Mutating a minibinder against a carboxymuconolactone decarboxylase-like protein

The site posed a mixed chemical problem: aromatic and methionine side chains lay among acidic and basic ones, so a binder had to cover nonpolar surface while accommodating both kinds of charge. The target was a carboxymuconolactone decarboxylase-like domain-containing protein from Bacilli, and the binder was a helical protein of 73 residues. All structures and outcomes here were computed, and no affinity was measured.

Target sequence: MSARFNLMKENAEVYATLGKLDTLGRESSIPKDLQELIKIYASSLNHCAFCIDMHTKEALENGETVQRVMGVNAWREAPFYTDKERVVLELVEEVTFIHQHGVSDAVYSELEKHYGEKEIGELYLLITTINAYNRLGVMSRLQPKVDK

Starting binder: GDDLEDLLDLFIEAVENGDDKALQEVLDAFRDYVSKKNSKVAQYAKSKLDQFDDEDDYEYVYFAFQRLIDYYR

Predicted starting complex, target first:
């Protein structure tokens, strides 16, 4: 499979602009390992192969385990995540599929037990930013390289 | 810092303009920068620069560089 077109070549300023949002997320108070779990799970839900490949490799290089990376798609059934991480993974799911039911009062109430309003906004930024990247990659058919 | 951000801006400009000479100069400057560093983020960036072949690799370079900027800021 090949890319539909080269979005970076044709619209490099899109990446530059979205990169500013990405920077704000990376600078947030959200722990780096949770940031990567958010990115991997959202990318899996949106089926963005490039994003899954990139974020999985980065997470593993930064000390994440294969168990947590692979288990994230079945997080409800796995004992590998803290209560704080689990509520965020549920939020990733609801925000990614926002068209279905929005963000439920149950999830939002649970978020409030673990996070202040500023942190909740930072979580929203991380989730919306990765979803934007996922959509750009899937539409343009951005291809990950096959490892040697 | 400011040098990395300037280089990323030049990378974006070279890509937009299809300026292969400017692109090669920016990539060489990126390579020189990371060769002086030994963090995992710099090693990752060096790996993507070493693997660079053509326009299909632009996103790898872009994201690797964005992480460098964030790390060394």
């Amino acid at each position: 499979m090949s890319a539909r077109f080269n979005l970076m070549k044709e619209n490099a300023e899109v990446y530059a602009t979205l990169g500013k949002l990405d920077t704000l997320g990376r600078e947030s108070s959200i722990p780096k390992d949770l940031q990567e779990l958010i990115k991997i799970y959202a990318s899996s839900l949106n089926h963005c192969a490039f994003c899954i490949d990139m974020h999985t490799k980065e997470a593993l290089e930064n000390g994440e385990t294969v168990q947590r990376v692979m288990g994230v798609n079945a997080w409800r059934e796995a004992p590998f995540y803290t209560d704080k991480e689990r509520v965020v993974l549920e939020l990733v799911e609801e925000v990614t599929f926002i068209h279905q039911h929005g963000v439920s009062d149950a999830v939002y109430s649970e978020l409030e037990k673990h996070y202040g309003e500023k942190e909740i906004g930072e979580l929203y930024l991380l989730i919306t930013t990765i979803n934007a990247y996922n959509r750009l990659g899937v539409m343009s058919r951005l291809q990950p390289k096959v490892d040697k | 810092g400011d040098d990395l951000e300037d280089l990323l801006d030049l990378f974006i400009e070279a890509v937009e303009n299809g300026d292969d000479k400017a692109l090669q100069e920016v990539l060489d400057a990126f390579r020189d920068y990371v060769s002086k560093k030994n963090s995992k983020v710099a090693q990752y960036a060096k790996s993507k620069l070493d693997q660079f072949d053509d326009e299909d690799d632009y996103e790898y370079v872009y994201f690797a560089f964005q992480r460098l900027i964030d790390y060394y800021r």

Each step mutated the template, meaning the best binder so far, and was compared with it.

Step 1. Phe63 to Lys replaced a helix 4 ring that packed against target Tyr15, Phe50, Met54 and Tyr133. Predicted affinity was lower, and the mutation was dropped. No reliable pose emerged, but placing a charge in this largely nonpolar patch was probably costly.

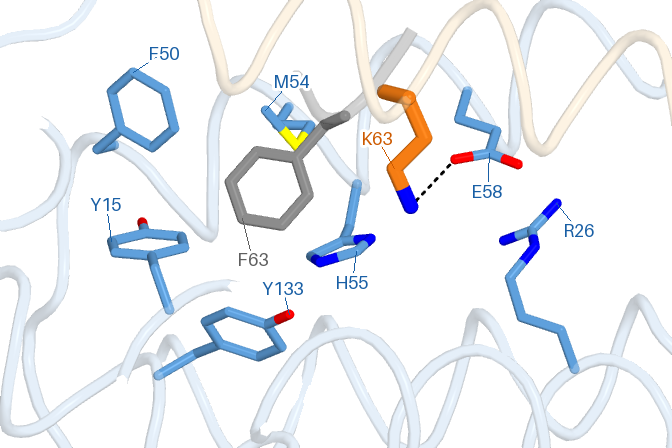
Phe63 to Lys near target Tyr15, Phe50, Met54 and Tyr133, with the old side chain gray, the new one orange and target residues blue. Throughout, dashed lines are the polar contacts of just the one model drawn; the discussion ignores those that don't recur across predictions.

Step 2. Glu16 to Asp shortened a helix 1 acid that rested on target Ala12, close to target Glu13. The modelled interface was about as good, and the template stood. Asp lost the packing and remained near Glu13, leaving any repulsion unresolved.

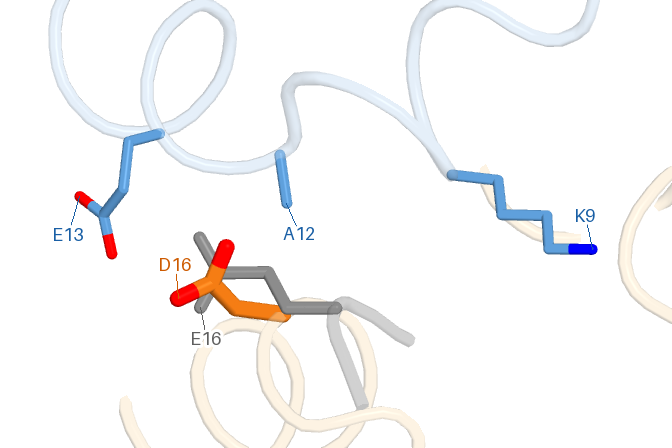
Glu16 to Asp beside target Ala12 and Glu13.

Step 3. Phe63 to Leu put an aliphatic side chain in place of the ring lying among target Tyr15, Phe50, Met54 and Tyr133. Predicted affinity was essentially unchanged, so Phe stayed. Leu reached only Phe50 and Met54, while binder Arg67 gained a salt bridge to target Glu61. Nonpolar character seemed to matter more than aromaticity.

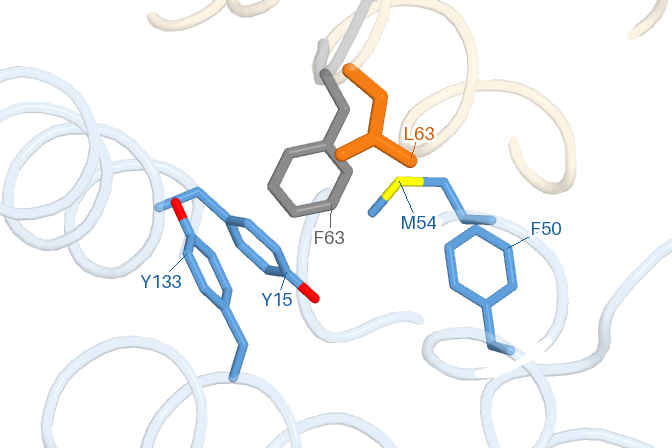
Phe63 to Leu among target Tyr15, Phe50, Met54 and Tyr133.

Step 4. Ile12 to Val trimmed a helix 1 residue that touched target Ala12 and Ala16. The variant performed comparably in silico and was not adopted. Val covered the same alanines, suggesting that the extra carbon contributed little.

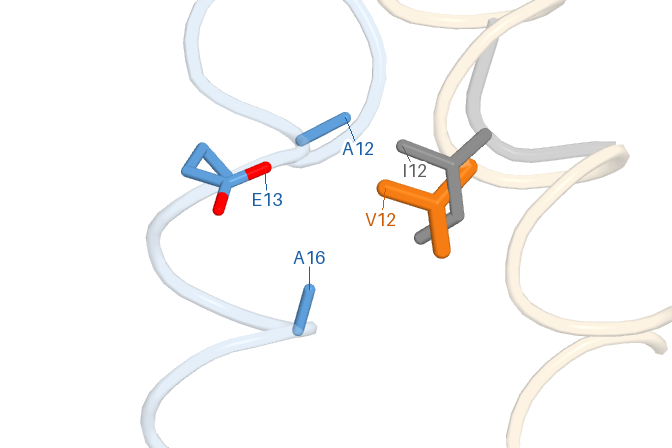
Ile12 to Val facing target Ala12 and Ala16.

Step 5. Arg67 to Ala removed a helix 4 side chain that formed a salt bridge with target Glu58 but also lay against target Arg26. Predicted affinity held level, and Arg stayed. Ala scarcely reached either residue; binder Gln66 gained a hydrogen bond to target Asp22, and binder Asp70 lost its salt bridge to Arg26. Relief of repulsion may have offset the lost attractions.

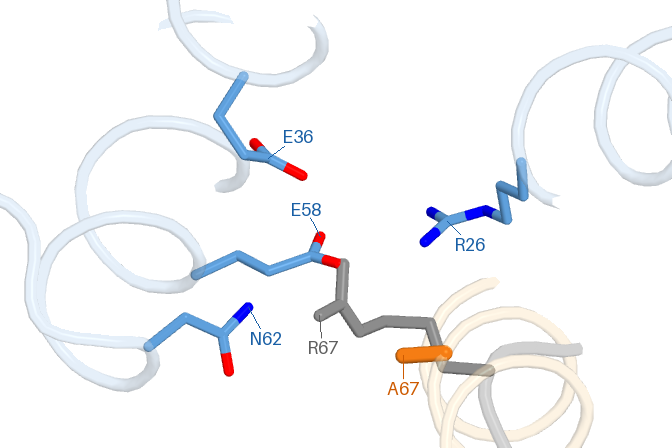
Arg67 to Ala near target Arg26 and Glu58.

Step 6. Tyr62 to Trp enlarged a helix 4 ring that packed on target Met8 and Tyr15 and hydrogen-bonded to the Tyr15 backbone. The variant performed about equally in silico, and the template was retained. Its pose was uncertain, so the tie said little about whether Trp fitted.

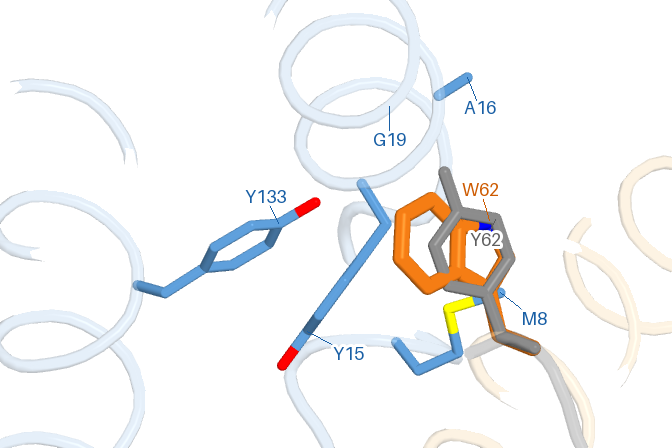
Tyr62 to Trp near target Met8, Tyr15 and Tyr133.

Step 7. Leu8 to Tyr altered a helix 1 position with no consistent target contact. The modelled interface improved, and this variant became the template. Tyr only grazed target Tyr15 and Ala16, too little contact to explain the gain.

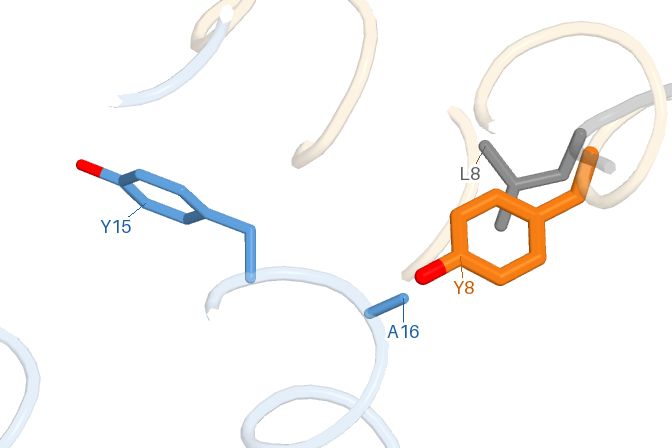
Leu8 to Tyr beside target Tyr15 and Ala16.

Step 8. Phe11 to Leu changed another helix 1 residue lacking a stable target contact. The variant underperformed in silico and was discarded. It had no dependable pose; Phe may have supported the binder's own helix packing, but the contacts did not establish a cause.

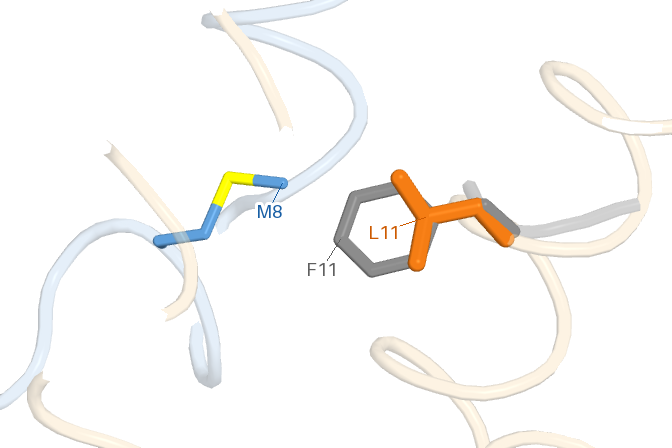
Phe11 to Leu near target Met8.

Step 9. Phe63 to Ile replaced the ring that now touched target Phe50, Met54 and Tyr133. Predicted affinity was higher, and Ile was carried forward. Like Leu earlier, it contacted only Phe50 and Met54. Its branched shape may have suited this template, although no added contact accounted for the result.

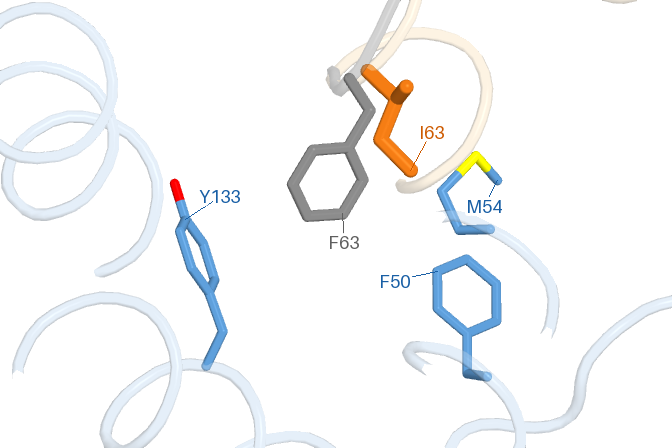
Phe63 to Ile against target Phe50, Met54 and Tyr133.

Step 10. Asp57 to Gln neutralized a helix 4 acid paired with Lys145 in a target loop. The modelled interface deteriorated, so Asp was kept. Gln found no lasting partner, and binder Glu55 lost its hold on target Asn6 and Lys9, although binder Phe11 now touched target Met8. The salt bridge probably helped position this end of the helix.

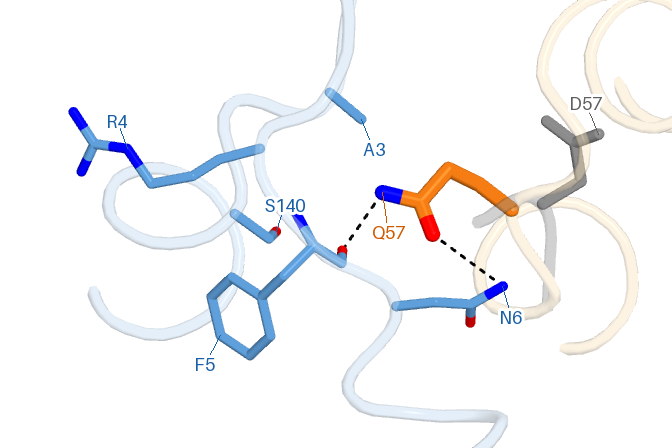
Asp57 to Gln near target Phe5, Asn6 and Ser140, with the old binder overlaid on the new pose.

Step 11. Arg67 to Ala was repeated, with Arg now packing on target Glu58 and forming a salt bridge with target Glu61. Predicted affinity was lower, and Arg remained. Ala made no consistent contact, and binder Asp56 displaced Glu55 at target Asn6 and Lys9. Unlike in step 5, there was no repulsion from target Arg26 to relieve, which may explain the different outcome.

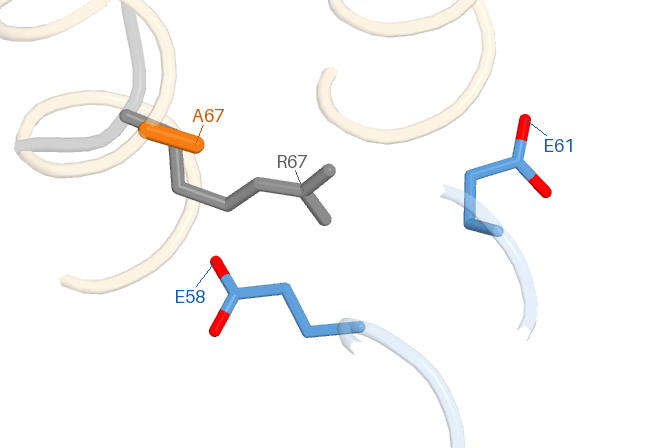
Arg67 to Ala opposite target Glu58 and Glu61.

Step 12. Tyr8 to Phe was combined with Tyr62 to Trp. Tyr8 had brushed target Tyr15 and Ala16, while Tyr62 had packed on target Met8, Tyr15 and Tyr133 and hydrogen-bonded to Tyr133 and the backbones of Tyr15 and Gly19. The pair underperformed in silico and was rejected. Phe packed on Ala16, and Trp kept its packing and added Gly19, but only its hydrogen bond to Tyr15 survived. The lost bonds were a plausible cause, though neither mutation was tested alone on this template.

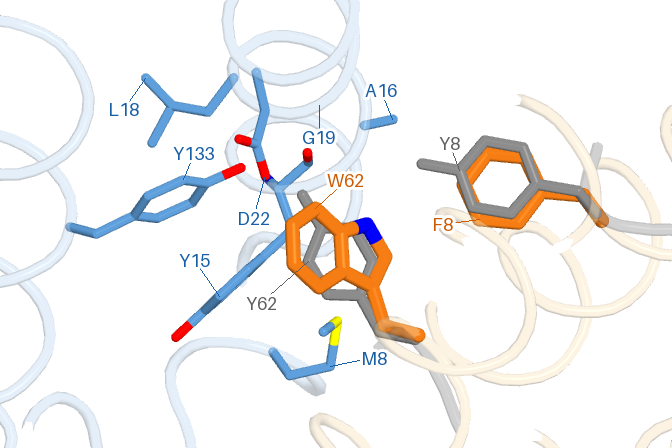
Tyr8 to Phe and Tyr62 to Trp near target Met8, Tyr15, Ala16, Gly19 and Tyr133.

Step 13. Tyr60 to Phe removed the hydroxyl from a helix 4 ring that packed on target Phe50 and Lys145 and hydrogen-bonded to the Lys145 backbone. The modelled interface deteriorated, and Tyr was retained. Phe preserved the packing without the bond, implicating the hydroxyl as an anchor to the target loop.

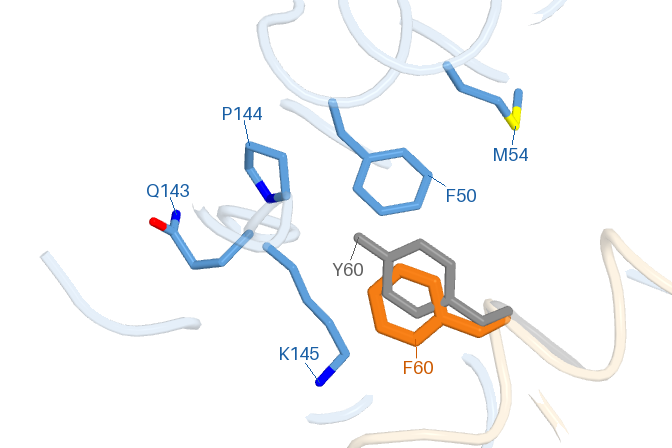
Tyr60 to Phe beside target Phe50 and Lys145.

Step 14. Asp56 to Tyr and Glu59 to His were made together in helix 4. Asp56 had only skimmed target Asn6, whereas Glu59 had packed on target Met8, Tyr15 and Leu142 and hydrogen-bonded to Tyr15. The pair outperformed the template in silico and replaced it. Tyr spread over target Ala3, Phe5 and Asn6, while His kept the contacts of Glu. Added loop coverage, removal of an acid from nonpolar surroundings, or both could have been responsible.

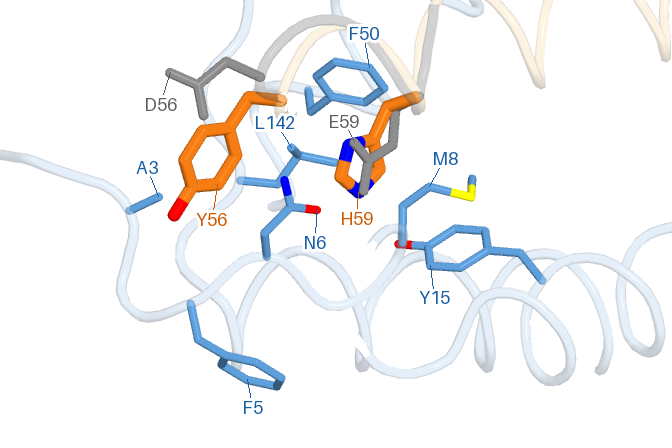
Asp56 to Tyr and Glu59 to His near target Ala3, Phe5, Asn6, Met8, Tyr15 and Leu142.

Step 15. Ile63 to Phe accompanied Gln66 to Leu in helix 4. Ile had touched target Phe50 and Met54, and Gln had hydrogen-bonded to the target Gly19 backbone. Predicted affinity was higher, and both mutations were kept. Phe regained target Tyr133 and Leu packed on target Asp22, although binder Asp70 lost its salt bridge to target Arg26. Broader packing may have outweighed the polar losses, but because Ile had beaten Phe in step 9, the ring alone could not be credited.

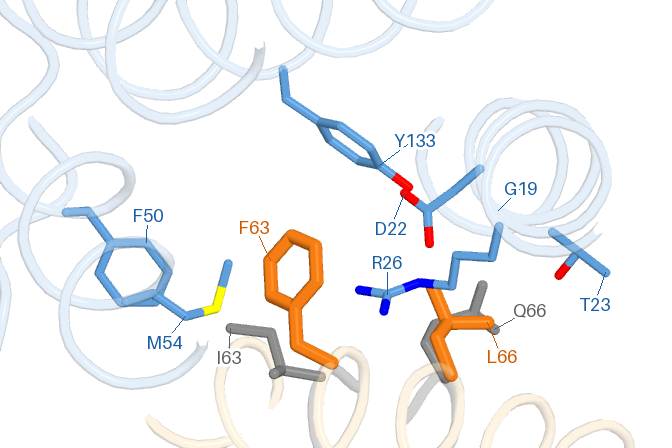
Ile63 to Phe and Gln66 to Leu near target Gly19, Asp22, Phe50, Met54 and Tyr133.

Step 16. Glu55 to Pro replaced a helix 4 residue that packed and formed a salt bridge with target Lys9, and whose backbone hydrogen-bonded to target Asn6. Predicted affinity was lower, and Glu stayed. Pro kept none of these contacts, probably because it lacks the charge and constrains the backbone.

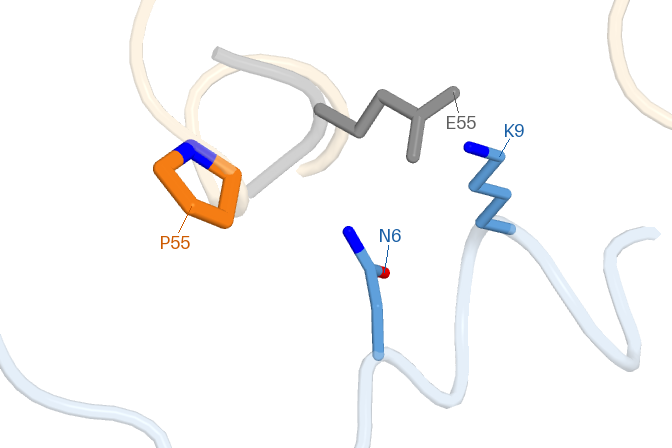
Glu55 to Pro beside target Asn6 and Lys9.

The best design came from step 15 and differed from the start by Tyr8, Tyr56, His59 and Leu66. It far outperformed the starting binder in silico, and its interface was predicted with confidence.

Final binder: GDDLEDLYDLFIEAVENGDDKALQEVLDAFRDYVSKKNSKVAQYAKSKLDQFDDEYDYHYVYFAFLRLIDYYR

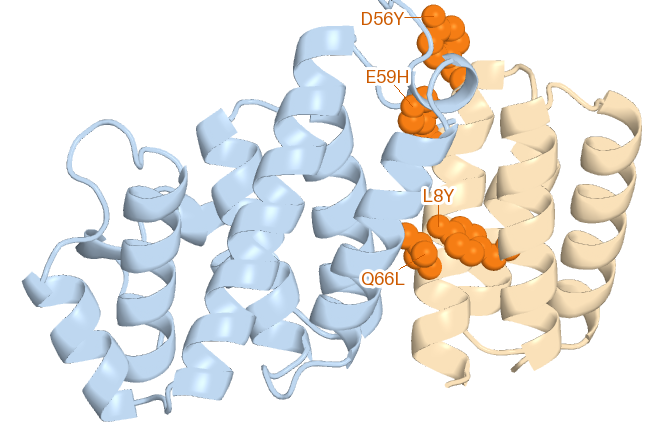
The final complex, with the target pale blue, the binder pale orange and side chains that differ from the start as orange spheres.

The predictions favored an interface carried by binder helix 4, with a nonpolar residue at position 63 against target Phe50 and Met54. They favored Tyr60 for its bond to the target Lys145 backbone and, less clearly, Tyr62 for bonding and packing around target Tyr15 and Tyr133. Around this core, they preferred acids at binder positions 55 and 57, facing target Lys9 and Lys145, and Arg67 when it engaged target Glu58 and Glu61 clear of Arg26. Tyr56 with His59, and Leu66 with Phe63, were supported only as pairs. In helix 1, Tyr8 and Phe11 were preferred to Leu for unclear reasons, while positions 12 and 16 tolerated shortening. The changes predicted to be worth avoiding were Lys at 63, Pro at 55, neutralizing Asp57 and removing the Tyr60 hydroxyl.